# Substitutions in a nanobody designed against an archaeal nascent polypeptide-associated complex protein

A helical glutamate, set beside a patch of leucine, isoleucine and alanine, marked the site studied on the nascent polypeptide-associated complex protein of a Nitrososphaerota archaeon. The binder was a 113-residue nanobody. All structures and binding effects described here were predicted by computation, not measured.

Target sequence: MKMFRMNRDMRRMLEKMGVKIEELQNVKEVIIRTDKEEYIIKKPAVNLVKMQGTLSFEIIGGEFTKNPLEREEVPIEIKEDDVLLVAKETGVSKDEAEKVLRETNGDIALAILKIQERKSNNP

Starting nanobody: DVQLQASGGGSVQAGGSLRLSCVASQNIFSNNPSGWYRQVPGSQRERVALIVRDSILYAGSVEGRFTISRDNAKNSIYLQMNNLKPEDSAVYYCRAVYKRDYWGQGTQVTVSS

Residues were numbered sequentially along each chain, without an antibody numbering scheme. That glutamate, the target's Glu89, formed a salt bridge with the nanobody's Arg53. Nanobody Arg47 and Arg95 paired with target Asp82 and Asp107, respectively. Between these charges, nanobody Pro33, Leu50, Val52, Leu57, Val97 and Asp101 covered a nonpolar surface made of target Leu85, Ile108, Ala109, Leu110, Ile112 and Leu113. Each variant was compared with the working design, the best sequence obtained up to that point.

## S55D

Once S55D was introduced, the predicted interaction with the target persisted about unaltered. In CDR2, Ser55 had only grazed the target's Leu85, Lys88 and Glu89. Aspartate rested against Leu85 and formed a salt bridge with Lys88. The nearby negative charge of Glu89 may have offset that gain. The starting sequence remained the working design.

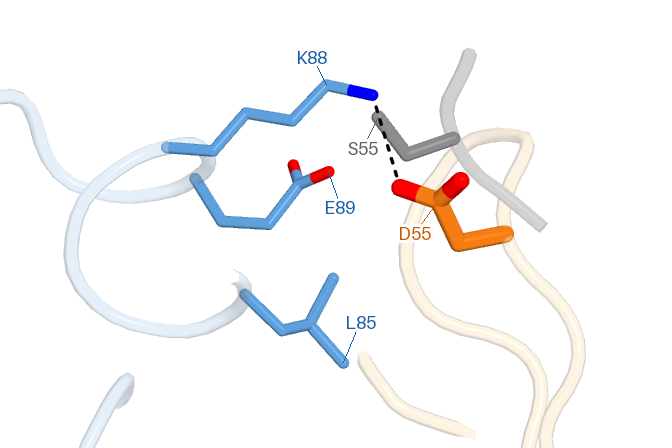
S55D is shown near Leu85, Lys88 and Glu89, with the old side chain gray, the new one orange and target residues blue. Here and below, any dashes link polar atoms that lie close in one sampled model; the text goes by what most predictions agree on, which may be fewer bonds.

## D101S

D101S made predicted binding stronger. The CDR3 aspartate had lain against the target's Leu110, which serine scarcely reached. Elsewhere, nanobody Arg47 gained contact with target Ile108, and Ser55 settled onto target Leu85. Removing a carboxylate from a nonpolar neighbor may have lowered the cost of shedding water and let the binder seat more closely. D101S was carried forward.

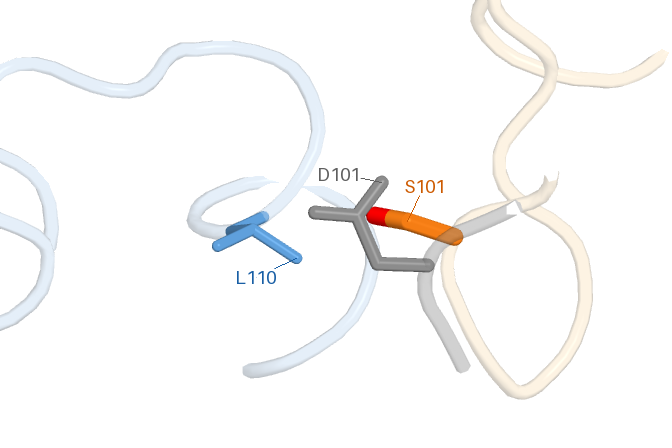
D101S is shown beside the target's Leu110.

## S55T/S101R

The computed effect of S55T/S101R was to weaken binding. Ser55 in the working design hydrogen-bonded to the target's Lys88 and Glu89; threonine lost these bonds and kept only the Leu85 contact. Arg101 reached target Leu110, but nanobody Pro33 lost target Ile112 and Arg47 lost target Ile108. The cost could not be assigned to either substitution alone, and both were discarded.

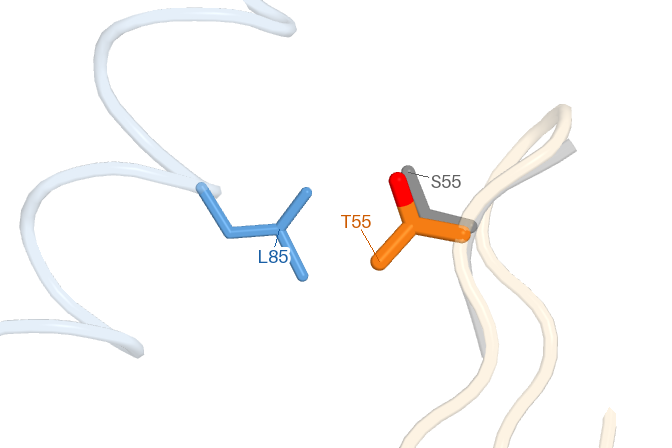
S55T is shown near target Leu85, with the old binder laid onto the new pose.

## S55A

S55A rendered the modelled nanobody less adherent to the target. Without the hydroxyl, the hydrogen bonds to the target's Lys88 and Glu89 disappeared, and the contact with Leu85 became marginal. The nanobody's Arg47 also left target Ile108. A methyl group appeared to be a poor exchange for a polar one at this charged border, and serine was retained.

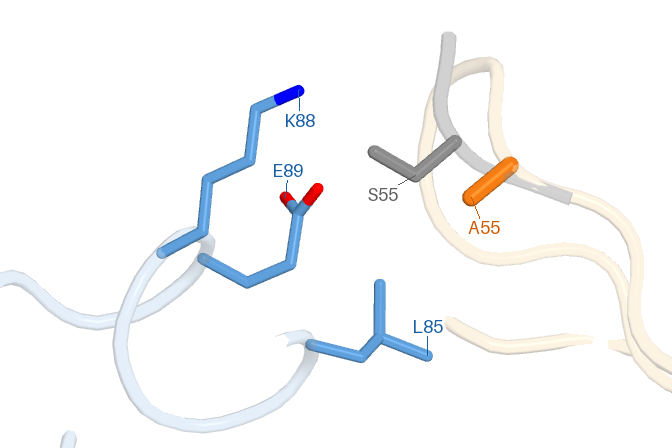
S55A is shown with target Leu85, Lys88 and Glu89.

## R53W/L57I

Placed in the working design, R53W/L57I shifted predicted binding sharply for the worse. Arg53 had held the target's Glu89 through a salt bridge and a hydrogen bond to its backbone, while Leu57 had leaned on target Leu85. The variant yielded no reliable model of the complex, so its contacts could not be interpreted. Loss of the arginine's charge was a plausible cause, but the two CDR2 substitutions were not separated. Neither was kept.

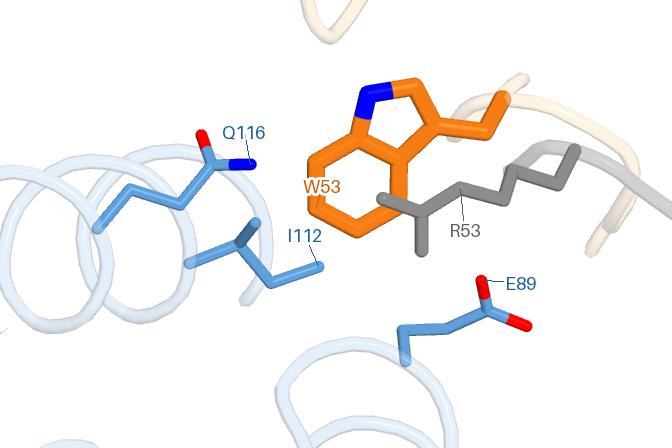
R53W is shown near target Glu89, Ile112 and Gln116.

## S55L

With S55L in place, the computed interaction weakened greatly. Leucine lay against the target's Leu85 and Lys88 but could not replace serine's hydrogen bonds to Lys88 and Glu89. A bulky nonpolar group probably suited neither these charged neighbors nor the local shape of CDR2. The working design was unchanged.

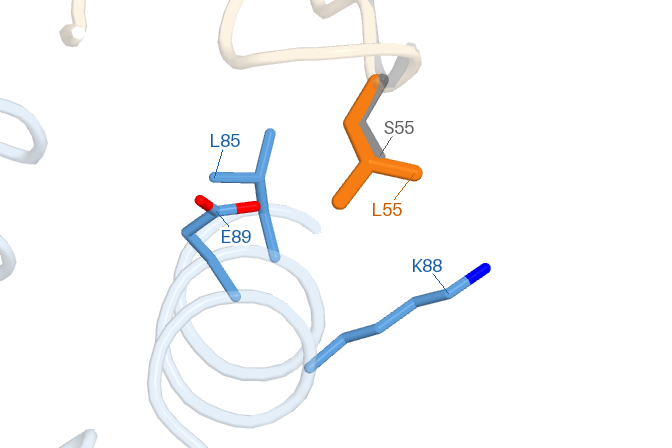
S55L is shown with target Leu85, Lys88 and Glu89.

## L50F

L50F made the expected binding stronger. Leu50, in CDR2, had engaged only the target's Ile108, whereas phenylalanine spread across Leu85, Ile108, Ala109 and Ile112. The neighboring nanobody residue Val52 gave up its own contact with Ile112. The broad ring apparently filled hydrophobic space that leucine had left open. L50F joined D101S in the working design.

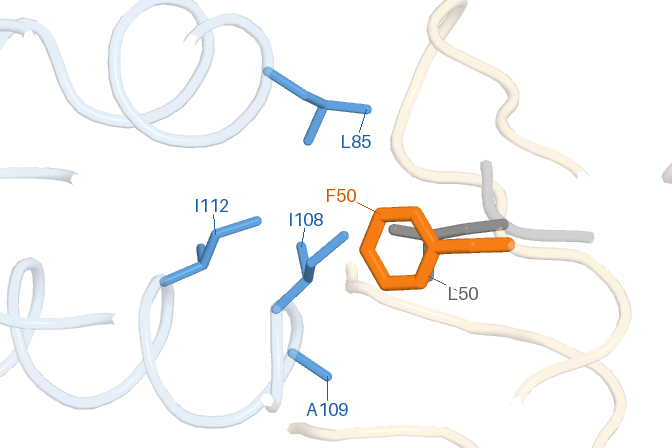
L50F is shown against target Leu85, Ile108, Ala109 and Ile112.

## F50Q

The predicted effect of F50Q was a large loss of binding. Glutamine only brushed the target's Ile108 and Ala109 and left Leu85 and Ile112 altogether. Nanobody Val52 regained Ile112, but Arg47 lost Ile108. An amide presumably found no hydrogen-bonding partner among these aliphatic side chains and covered them poorly. Phe50 was retained.

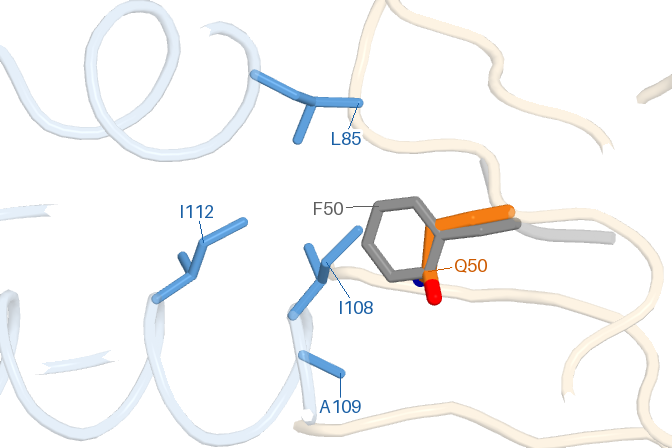
F50Q is shown with target Leu85, Ile108, Ala109 and Ile112.

## S55G

S55G left the modelled nanobody about as adherent as before. Glycine lost the hydrogen bonds to the target's Lys88 and Glu89 and hardly met Leu85. Nanobody Arg53 exchanged its hydrogen bond to the Glu89 backbone for close contact with that residue. Since alanine had lost the same serine bonds and fared worse, those bonds could not be the whole explanation. Glycine, serine and aspartate all fit tight turns well, which suggested that loop geometry also mattered. Ser55 stayed.

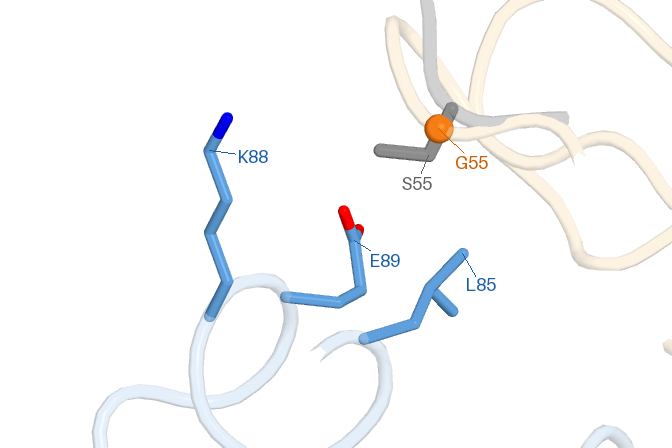
S55G is shown near target Leu85, Lys88 and Glu89.

## V52Y/V97S

Added to the working design, V52Y/V97S shifted predicted binding favorably. Val52 had by then contacted only the target's Glu89. Tyrosine lay across Leu85, Glu89 and Ile112 and hydrogen-bonded to Gln116, combining a nonpolar ring with a polar tip. In CDR3, Ser97 kept valine's contact with target Leu113 but not with Ala109.

The pose also moved. Nanobody Ser55 gained a backbone hydrogen bond to Glu89 and lost its bond to Lys88, Arg53 lost its salt bridge with Glu89, and Arg47 approached the like-charged target Lys79. The tyrosine's new contacts offered a likely explanation, although its contribution was not isolated. Both substitutions were carried forward.

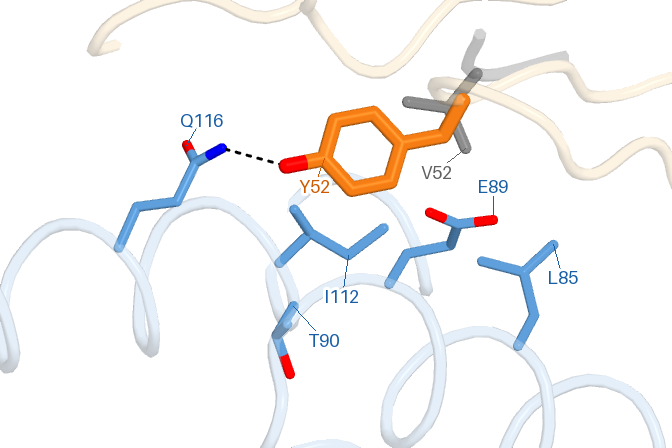
V52Y is shown with target Leu85, Glu89, Thr90, Ile112 and Gln116.

## S97G

After S97G, the computed interaction remained much the same. Glycine made only slight contact with the target's Leu113, but nanobody Pro33 now reached that residue and Arg95 reached target Ala109. Nanobody Asp54 drew near the similarly charged target Glu89. Neighboring residues seemed able to make up for the missing side chain. The working design kept Ser97.

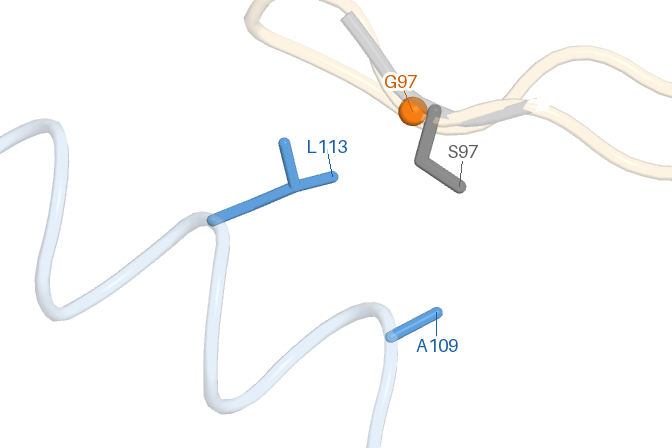
S97G is shown near target Ala109 and Leu113.

## P33Q/R53Q

P33Q/R53Q made predicted binding much weaker. In CDR1, Gln33 preserved proline's contacts with the target's Ala109 and Ile112 and added a hydrogen bond to the Ala109 backbone. Gln53 still touched target Glu89 but lacked arginine's bond to its backbone. Nanobody Tyr52 lost target Leu85, and Ser55 lost its backbone bond to Glu89. Either the loss of proline's rigidity or the loss of arginine's charge could have unsettled the loops. The pair was rejected.

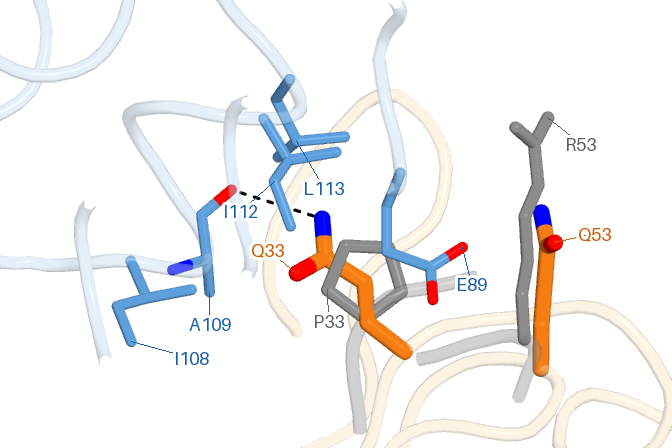
P33Q/R53Q is shown with target Glu89, Ile108, Ala109, Ile112 and Leu113.

## K99W

The modelled effect of K99W was to weaken binding. Both lysine and tryptophan at this CDR3 position merely skimmed the target's Leu113, so the large ring gained no useful surface. The contacts did not explain the decline. Lys99 was retained.

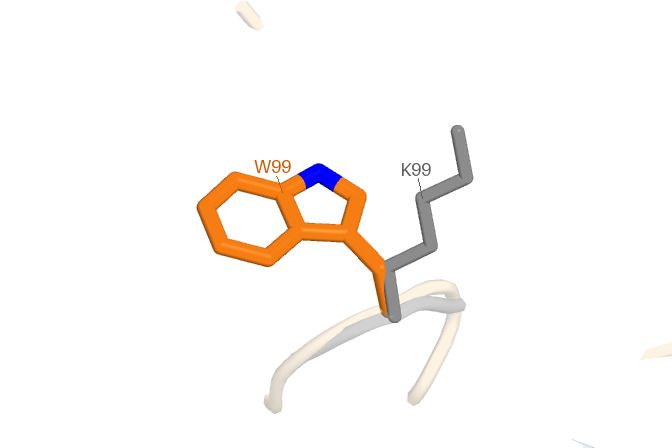
K99W is shown with no target residue close enough to be drawn.

## F50L

F50L rendered the nanobody far less adherent in the prediction. Leucine reached the target's Leu85 and Ile108 but gave up Ala109 and Ile112. Nanobody Arg47 moved away from target Lys79, yet relief from that like charge did not compensate. This reversion indicated that the ring still mattered with Tyr52 present, and Phe50 stayed.

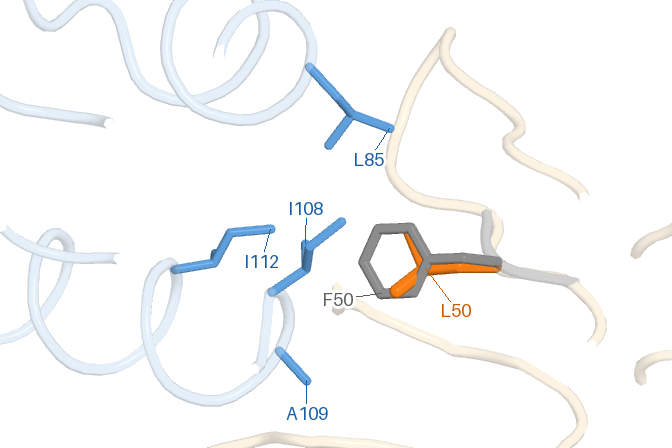
F50L is shown against target Leu85, Ile108, Ala109 and Ile112.

## K99R

Placed in the working design, K99R left predicted binding about where it was. Arginine, like lysine, remained at the fringe of the target's Leu113. Taken with the tryptophan result, this suggested that a flexible, positively charged side chain suited the position, though not through any close contact. The substitution was not adopted.

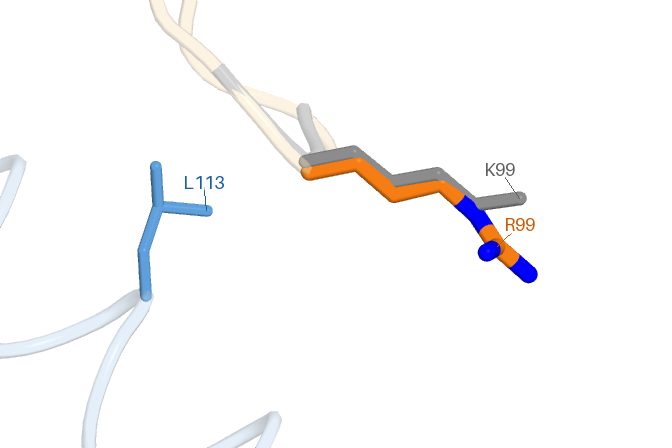
K99R is shown near the target's Leu113.

## S97Y

Once S97Y was introduced, the predicted interaction weakened sharply. Tyrosine extended beyond serine's contact with the target's Leu113 to Ala109 and Leu110, but the pose shifted. Nanobody Pro33 lost target Ile112, Tyr52 lost target Leu85, and Arg47 moved away from target Lys79. Because glycine had been tolerated, the ring was probably too large and displaced more valuable contacts. Ser97 was kept.

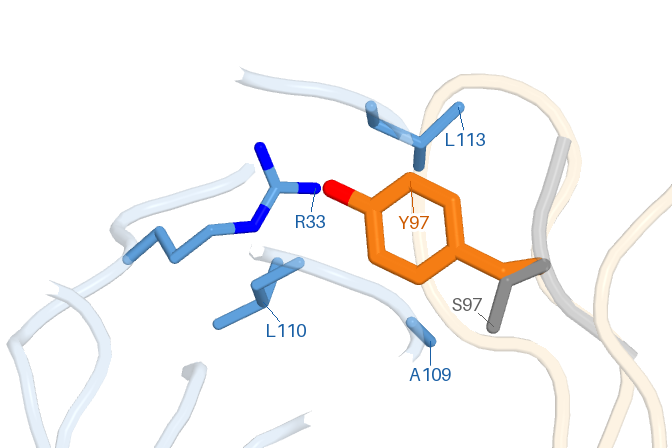
S97Y is shown near target Ala109, Leu110 and Leu113, with the old binder laid onto the new pose.

## S55V

S55V made computed binding much weaker. Valine stayed against the target's Leu85 and Glu89 but lost both the side-chain and backbone hydrogen bonds to Glu89. Nanobody Arg53 recovered its salt bridge with that glutamate, while Phe50, Tyr52 and Leu57 lost target Ile112, Leu85 and Asp81, respectively. The branched, nonpolar side chain seemed to disturb the seating of CDR2 as a whole. The variant was discarded.

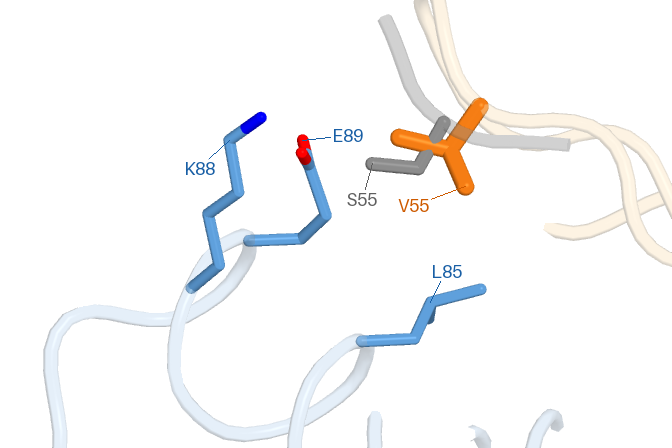
S55V is shown with target Leu85, Lys88 and Glu89.

## Y98L

The predicted effect of Y98L was to leave binding essentially as it was. Tyrosine and leucine alike made only glancing contact with the target's Leu113, consistent with this CDR3 position lying at the margin of the interface. Tyr98 remained in the working design.

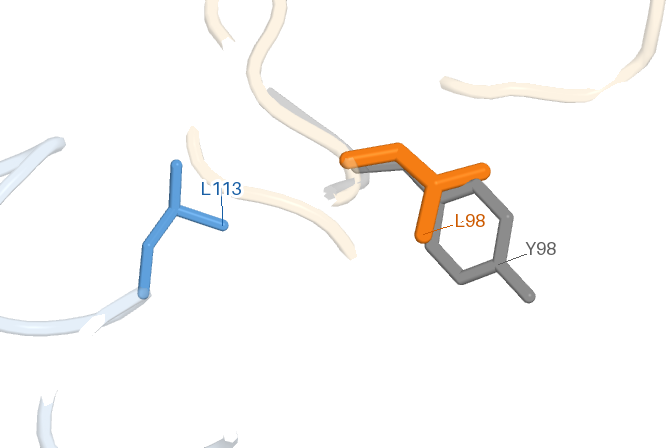
Y98L is shown near the target's Leu113.

## F50W

F50W rendered the modelled nanobody much less adherent to the target. Phenylalanine had fitted among the target's Leu85, Ile108, Ala109 and Ile112, whereas the tryptophan variant gave no dependable binding arrangement. The larger indole may have exceeded the available space, although there were no reliable contacts to confirm this. Phe50 was retained.

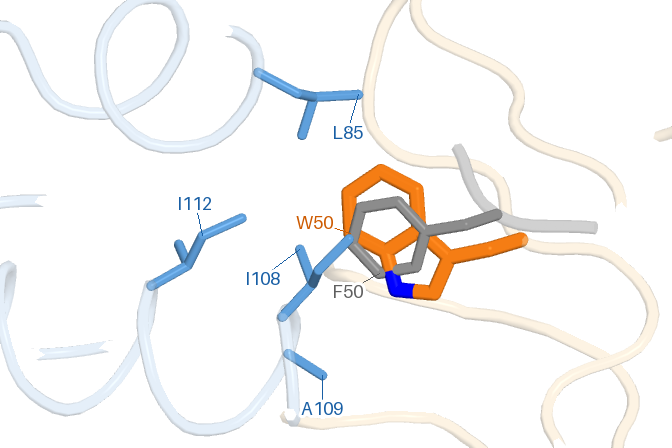
F50W is shown with target Leu85, Ile108, Ala109 and Ile112.

## Final design and preferences of the target

The best design carried L50F/V52Y/V97S/D101S. Its predicted binding was far better than that of the starting nanobody, and its interface was modelled with confidence.

Final nanobody: DVQLQASGGGSVQAGGSLRLSCVASQNIFSNNPSGWYRQVPGSQRERVAFIYRDSILYAGSVEGRFTISRDNAKNSIYLQMNNLKPEDSAVYYCRASYKRSYWGQGTQVTVSS

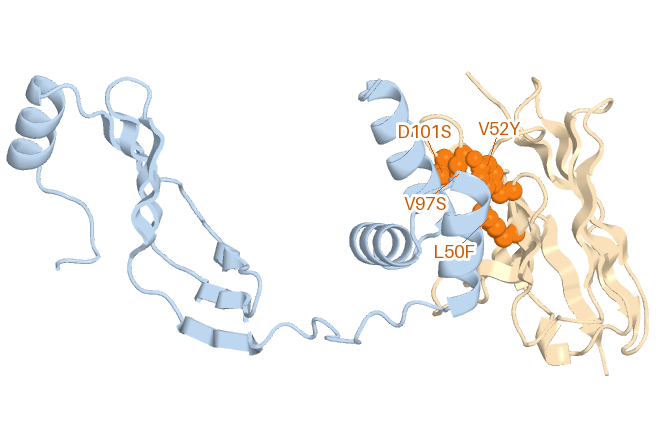
The final complex is shown with the target pale blue, the binder pale orange and the side chains that differ from the start as orange spheres.

The predictions favored a closely fitted aromatic center over the target's Leu85, Ile108, Ala109 and Ile112. Nanobody position 50 called for phenylalanine: leucine covered too little, glutamine was probably too polar and tryptophan probably too large. Tyr52, introduced together with Ser97, extended this cover and reached target Gln116. Nanobody Pro33 and Leu57 flanked the aromatic pair.

Around this center, the models retained salt bridges from nanobody Arg47 and Arg95 to target Asp82 and Asp107, although neither arginine was varied. Nanobody Arg53 and Ser55 hydrogen-bonded to target Glu89. Position 55 accepted serine, aspartate or glycine and disfavored alanine, valine and leucine. Variants replacing Arg53 fared poorly, but each also changed Pro33 or Leu57.

In CDR3, the predictions favored a small residue at position 97 and serine over aspartate at 101, while tolerating leucine at 98 and arginine at 99. They argued against nonpolar side chains at 55, tyrosine at 97 and tryptophan at 50 or 99. Added bulk was favored only where it filled the hydrophobic patch without dislodging the main contacts around it.